# A nanobody at the C-terminal end of a DUF4180 protein

The starting design is a nanobody modelled against the DUF4180 domain-containing protein of Providencia, where it sits across the protein's C-terminal end and a nearby stretch of its N-terminal region.

Target sequence: MNYQIVTINESPTLIFQNLPTQINDLLNLVMDASLTEGIKTIALPVDELAPAFFTLSSGYAGELLQKLTNYAIHTLIIGDIEHVKKQSKPFNDFVLEANKGHSINFINML

Starting nanobody: QVKLEESGGGLVQAGRSLRLSCAASEHFSNILAMGWFRQAPGKERESVAVIRFYSDSTSYADSVKGRFTISRDNAKKTLYLQMNSLKPEDTAVYYCAAQSLSNINAESWGQGTQVTVSS

Predicted complex (target, then binder):
Amino acid sequence: MNYQIVTINESPTLIFQNLPTQINDLLNLVMDASLTEGIKTIALPVDELAPAFFTLSSGYAGELLQKLTNYAIHTLIIGDIEHVKKQSKPFNDFVLEANKGHSINFINML
Amino acid sequence: QVKLEESGGGLVQAGRSLRLSCAASEHFSNILAMGWFRQAPGKERESVAVIRFYSDSTSYADSVKGRFTISRDNAKKTLYLQMNSLKPEDTAVYYCAAQSLSNINAESWGQGTQVTVSS
């Protein structure tokens, strides 16, 4: 099982686990689950995302998150966000800018 | 806000074991993650063991791997920390923490329980 349904802040949410590393496989997993369950809010654990996600110059994060937003999916990235932000200034700036909006939010998890 | 109450701390000789308990006021189906943290005198609070309820995945500090085990009892709404092969450096106040799905941006903390390991 790659996801469970939970209610986060009163919103039904697909919380994923055992994420594939290839971006198209991840997109297919998320889109199939969203369509099957009729749920447009997802949560992705930060420690399961491919390393390329955290290197902005790879283009991985940009492509993934833009496609999810284009499908009207609200994406939560959950985990030790403070550690992730400290890895690079560009990624720290990316997190801060994303959290100003409504499409992609980085949320600290224990 | 979930209320947490730790118990099971005390004075114990090195090499012995203790089990800490944390009773929660909410059913675990409303909790994203729970964990044990500790603070020794003059040091910052550090993560000891965390369990994420959506996956049952666990994380441990390197200093406790192989000696400590986090577990839970859903019916009793209780989180446990089994602490084996205790060392004097494990001496600290141990805190339980929880993150509710109803307010994911906030953490709840217990009052702490003292663990003292003597030589």

Residues are numbered sequentially along each chain, without an antibody numbering scheme. All structures and effects on binding described here are computed, and none has been checked by experiment.

The target's last residue, Leu110, lies against the nanobody's framework Phe37, CDR2 Val50, and CDR3 Gln99 and Glu107. Its neighbor Met109 meets Leu32 of CDR1 and Arg52 and Tyr54 of CDR2. In CDR3, Gln99 also hydrogen-bonds to the backbone of target Asn108 and Leu110, while Leu101 and Ile104 cover target Ile8 and bond through their backbones to target Asn9.

## The target's tail and the edges of the site

What happens with Glu107→Gly, at the CDR3 position that rests against target Leu110? The design scores far below the starting nanobody, which remains the running best. It has no reliable pose from which to read contacts. Glycine probably removes useful cover from the leucine and may also loosen the end of the loop.

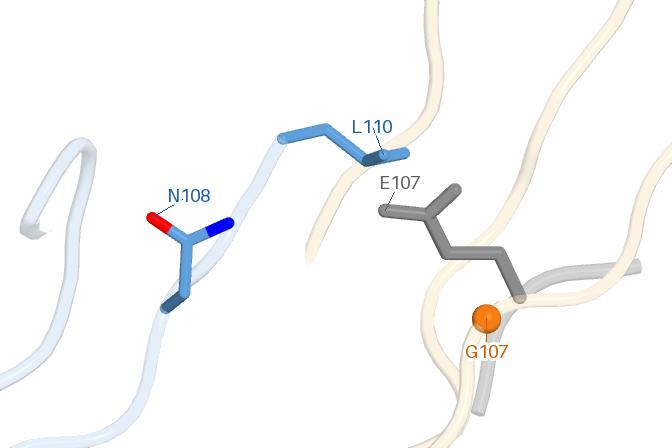
Glu107→Gly near target Asn108 and Leu110, with the old side chain gray, the new one orange and target residues blue. In every panel, a dashed line is a polar contact in that particular model; the discussion ignores those that don't recur across predictions.

How does Ser102→Ile fare, given that this CDR3 serine only grazes target Asn9? It underperforms the running best in silico, and its placement on the target is uncertain. A larger, wholly nonpolar side chain may have little to gain at this edge of the interface.

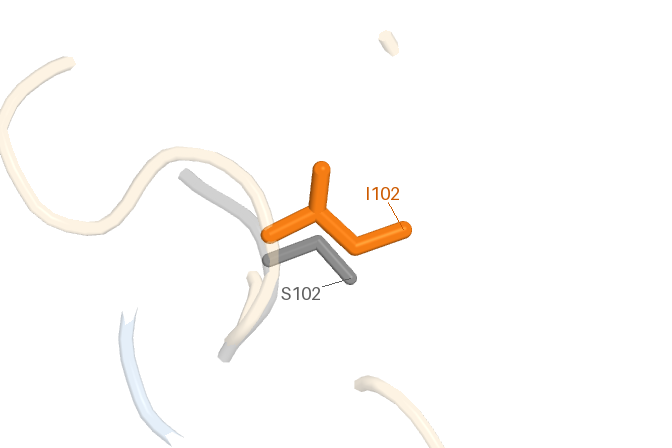
Ser102→Ile, with no target residue close enough to be drawn.

Does Ser55→Ala matter, when the CDR2 serine makes only glancing contact with target Gln17? The mutation is predicted to destabilize the complex greatly, and no dependable pose emerges. So faint a contact does not explain the drop. The hydroxyl may instead help hold CDR2 in shape.

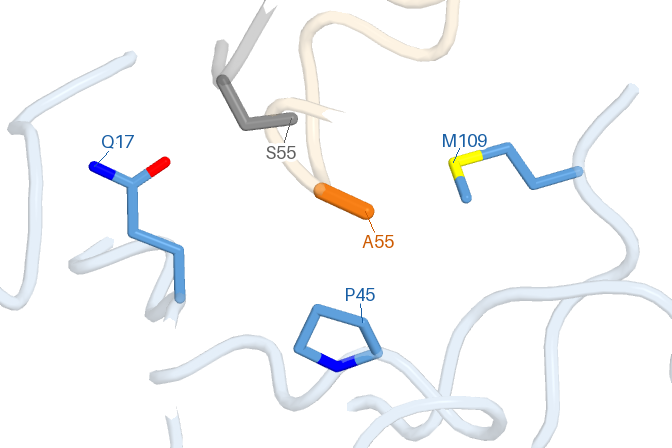
Ser55→Ala laid onto the earlier design's pose, with target Gln17, Pro45 and Met109.

What if Leu32→Pro and Glu107→Tyr together replace side chains that touch target Met109 and Leu110, respectively? The pair scores far below the running best, with no convincing placement. Proline could distort CDR1, or tyrosine could crowd the target's tail, but the two effects cannot be separated.

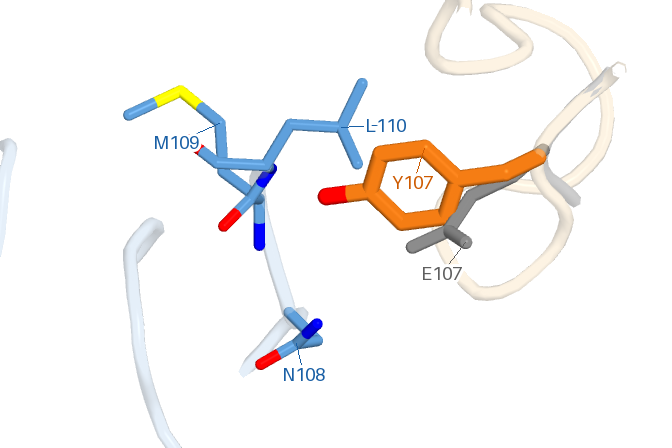
Glu107→Tyr laid onto the earlier design's pose, with target Asn108, Met109 and Leu110.

How does Glu107→Asp, which keeps the charge but shortens the side chain beside target Leu110, compare? It underperforms in silico and leaves the pose in doubt. Taken with the glycine result, this suggests that position 107 needs enough length to lie along the leucine, and that negative charge alone is not enough.

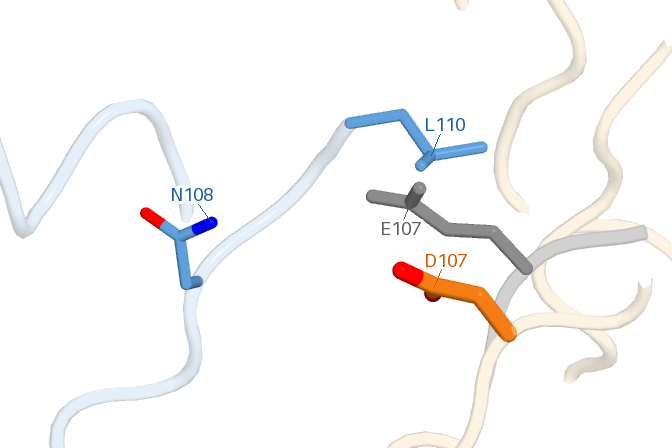
Glu107→Asp beside target Asn108 and Leu110.

What comes of Ala97→Pro at the base of CDR3, where alanine just brushes target Leu110? The design scores below the running best. Yet the proline now packs against Leu110, and nanobody Tyr54 gains contact with target Ile78. Added contacts do not account for a loss, so the cost may lie in the nanobody's own fold, since proline restricts the backbone and lacks an amide hydrogen.

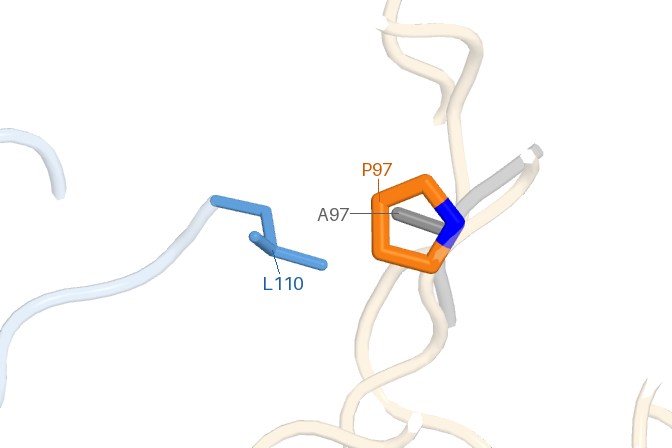
Ala97→Pro next to target Leu110.

## Around Met109 and the neighboring strands

What is the effect of pairing Leu32→Ile with Tyr54→Phe? Both original residues touch target Met109, and the tyrosine also contacts target Ile15 and Pro45 and hydrogen-bonds through its backbone to Gln4. The combination is predicted to destabilize the complex, and its pose is unresolved. Either the shifted branch at position 32 or the missing hydroxyl at 54 could be responsible.

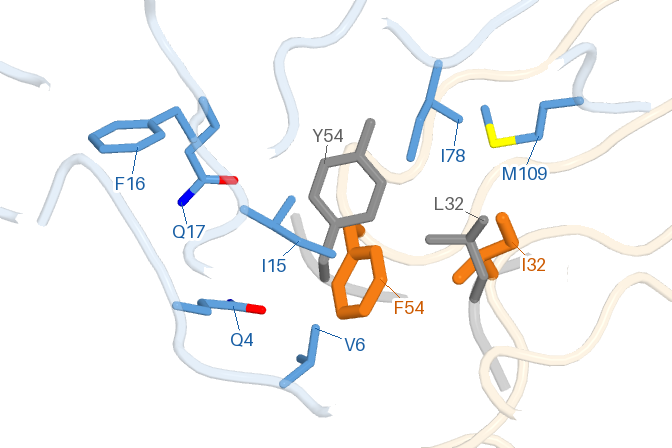
Tyr54→Phe and Leu32→Ile among target residues including Gln4, Val6, Ile15, Ile78 and Met109.

Where does Asn105→Phe lead, at a CDR3 position that skims target Asn9 and Ile107? It scores below the running best, without a trustworthy pose. As with isoleucine at 102, a bulky hydrophobic group on the fringe may find no pocket to fill.

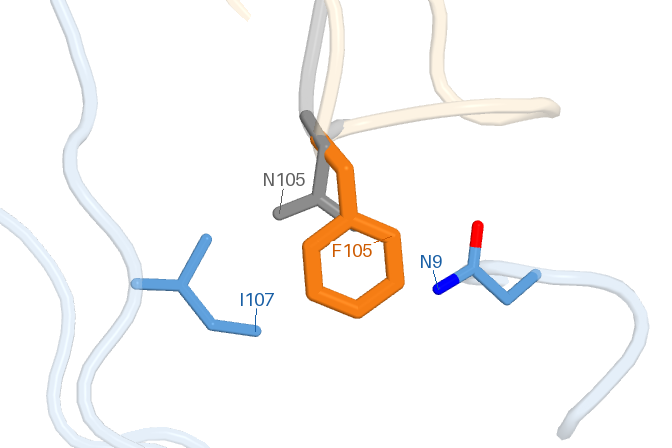
Asn105→Phe near target Asn9 and Ile107.

What does Leu32→Ala do on its own, trimming the CDR1 side chain that meets target Met109? The design underperforms in silico, and the nanobody has no well-defined position. A methyl group is probably too short to cover the methionine as leucine does.

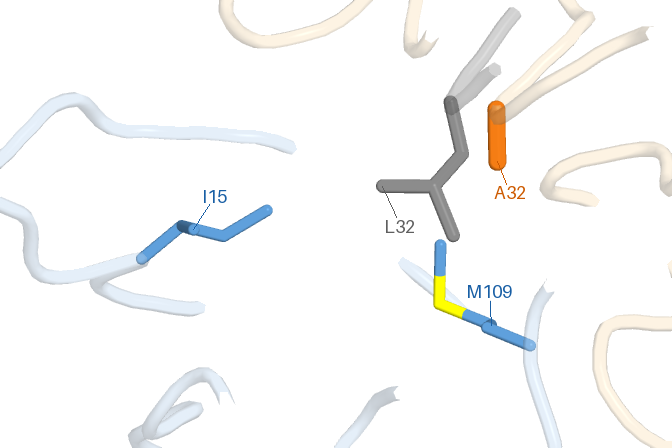
Leu32→Ala with target Ile15 and Met109.

And Leu32→Arg, which puts a long, charged side chain in place of that same contact with target Met109? Here the complex is predicted to be strongly destabilized, with no credible pose. Target Met109, Ile15 and Ile78 make this neighborhood hydrophobic, so a charge would likely give up water without finding a partner.

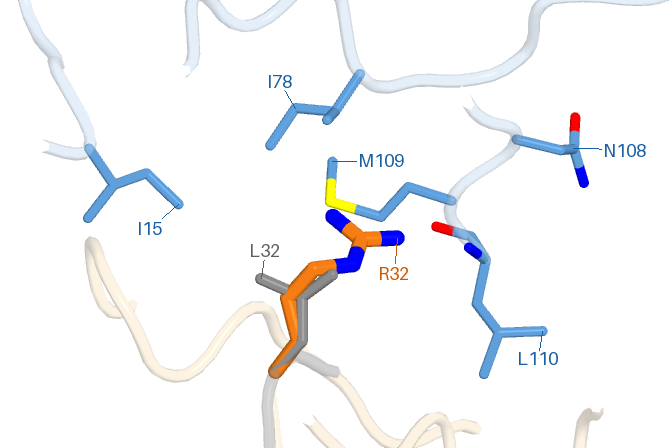
Leu32→Arg laid onto the earlier design's pose, with target Ile15, Ile78, Asn108, Met109 and Leu110.

How does Arg52→Ile turn out, given that the CDR2 arginine lies against target Met109 and hydrogen-bonds to the backbone of Leu110? It outperforms the starting nanobody in silico and becomes the running best, so later designs carry Ile52. The isoleucine keeps the Met109 contact, although the hydrogen bond disappears and nanobody Tyr54 no longer packs on the methionine. A compact nonpolar neighbor may suit Met109 well enough to outweigh both losses.

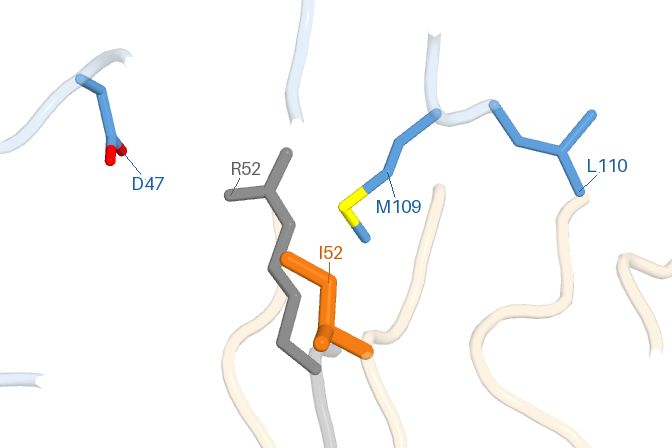
Arg52→Ile with target Asp47, Met109 and Leu110.

What follows from combining Leu32→Tyr, at the contact with target Met109, and Asn105→Gly, at the light touch on target Asn9 and Ile107? The design scores below the running best. Tyr32 reaches both Met109 and Ile78, Gly105 sits loosely near target residues 107 to 109, and nanobody Ile104 picks up Met109. However, Ile52 loses Met109 and Leu101 loses target Val6. The rearrangement seems to cost more than it adds, though neither mutation can be singled out.

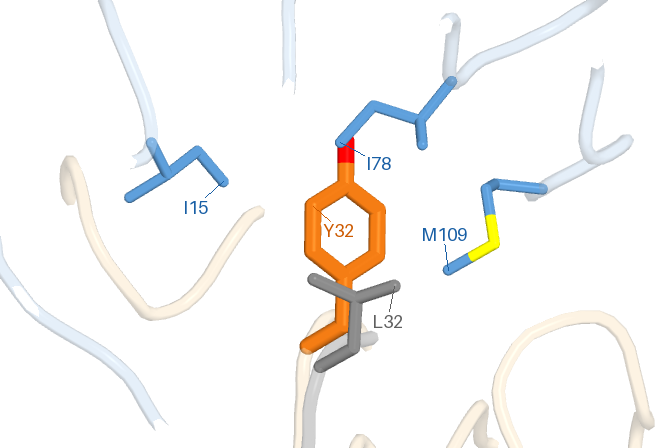
Leu32→Tyr with target Ile15, Ile78 and Met109.

## Along the N-terminal strand and the tail

What about Ala33→Phe with Leu101→Ser? The CDR1 alanine is in slight contact with target Met109 and Leu110, while the CDR3 leucine covers target Val6 and Ile8 and forms a backbone-to-backbone hydrogen bond with Asn9. This pair underperforms by a wide margin in silico and gives no reliable placement. Serine may leave the hydrophobic strand uncovered, phenylalanine may collide with the tail, or both.

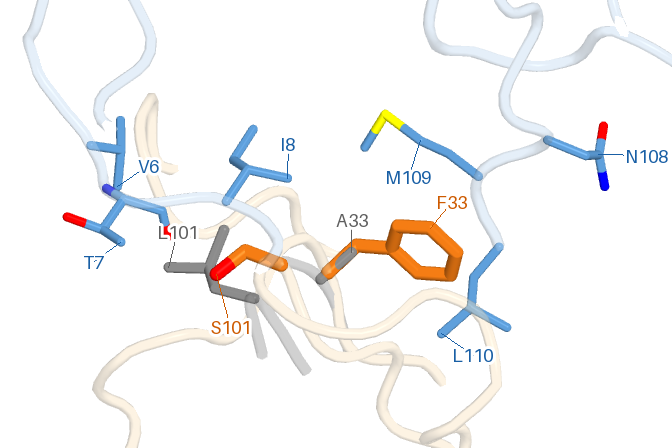
Leu101→Ser and Ala33→Phe laid onto the earlier design's pose, with target Val6, Thr7, Ile8, Asn108, Met109 and Leu110.

What does Glu107→Gln change, swapping the acid beside target Leu110 for an amide of the same length? The design scores about level with the running best, so Glu107 stays. Glutamine rests against Leu110 just as glutamate does, which supports the idea that reach matters more here than charge.

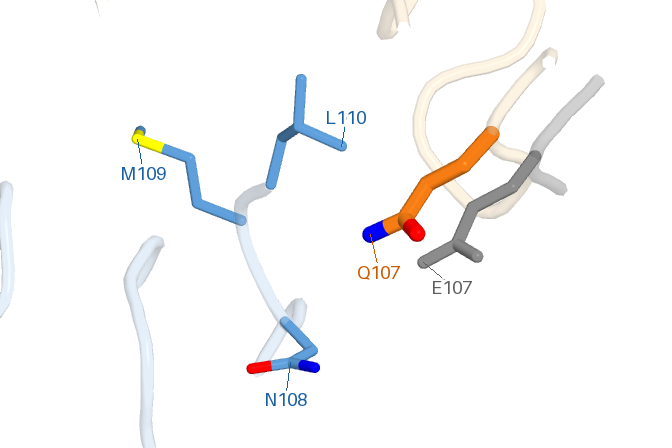
Glu107→Gln near target Asn108, Met109 and Leu110.

How does Tyr54→Leu play out, where the tyrosine now contacts target Ile15 and bonds through its backbone to Gln4? It is predicted to destabilize the complex severely, and the pose becomes uncertain. Leucine could in principle make the same backbone bond, so the likelier loss is the tyrosine side chain, with its broad ring and hydroxyl.

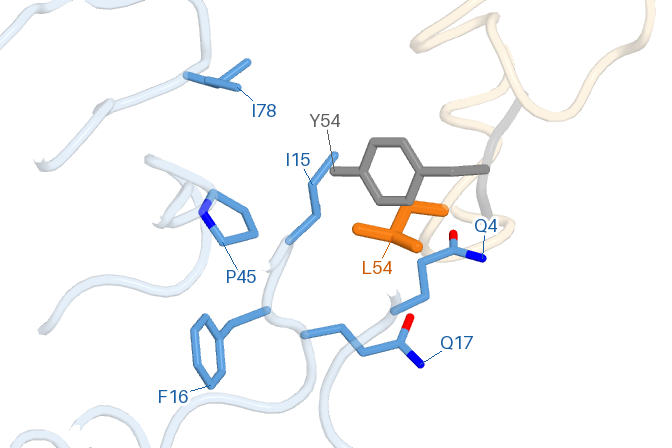
Tyr54→Leu with target Gln4, Ile15, Phe16, Gln17, Pro45 and Ile78.

What results from Leu32→Phe, at the contact with target Met109, together with Ser102→Thr, which alters the residue grazing target Asn9? The pair is predicted to stabilize the complex, and both mutations join Ile52 in the running best. Phe32 lies against Met109, Thr102 still only brushes Asn9, and nanobody Tyr54 gains contact with target Val6. Aromatic rings often pair well with methionine, and threonine retains the hydroxyl that isoleucine lacks, but the credit cannot be divided between them.

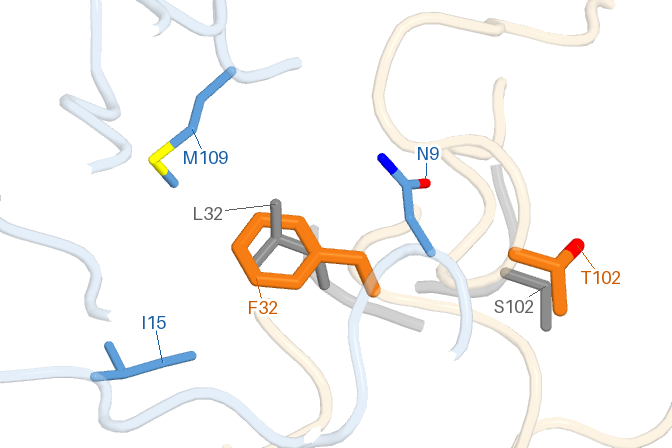
Leu32→Phe and Ser102→Thr with target Asn9, Ile15 and Met109.

How does Glu107→Gln behave with Phe32 and Thr102 in place, while the glutamate still touches target Leu110? This time it scores above the running best and is kept. Gln107 holds on to Leu110 and adds a hydrogen bond to the backbone of target Asn108. Its amide can donate to a backbone carbonyl, which a charged glutamate cannot. That bond is absent from the earlier glutamine design, so the benefit appears to depend on a pose subtly shaped by the other mutations.

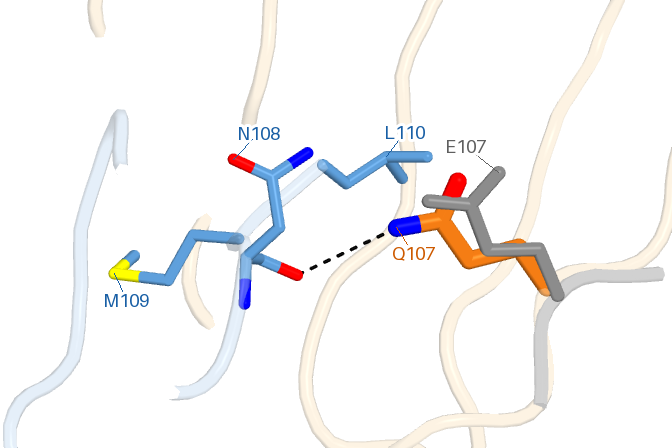
Glu107→Gln with target Asn108, Met109 and Leu110.

## The resulting interface

The best design overall carries Leu32→Phe, Arg52→Ile, Ser102→Thr and Glu107→Gln. It far outperforms the starting nanobody in silico, and its interface is predicted with confidence.

Final nanobody: QVKLEESGGGLVQAGRSLRLSCAASEHFSNIFAMGWFRQAPGKERESVAVIIFYSDSTSYADSVKGRFTISRDNAKKTLYLQMNSLKPEDTAVYYCAAQSLTNINAQSWGQGTQVTVSS

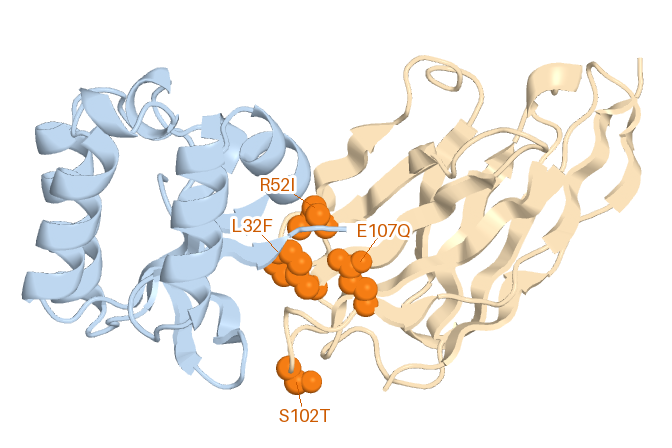
The whole final complex, with the target pale blue, the nanobody pale orange and the side chains that differ from the start as orange spheres.

The predictions favor a binder that wraps the target's last two side chains in nonpolar surface while hydrogen-bonding to the backbone of its tail. Target Met109 is best served by sizeable hydrophobic residues, here Phe32 and Ile52. Target Leu110 sits among nanobody Phe37, Ala97, Gln99 and Gln107. Both glutamines bond to the backbone of target Asn108, and Gln99 also bonds to that of Leu110.

On the neighboring strands, the models favor Tyr54 over target Gln4, Val6 and Ile15. They also retain Leu101 and Ile104 on target Ile8, each with a backbone bond to Asn9, and Ile104 extends to target Ile107. At the edges, the preferred residues are small and polar: Ser55, Thr102 and Asn105.

The predictions weigh against arginine or alanine at nanobody position 32, shorter side chains at 107, leucine at 54, alanine at 55, proline at 97, and bulky hydrophobic groups at 102 or 105. Extra contacts alone do not guarantee a better predicted complex, and a mutation that makes no difference in one design may help once other positions change.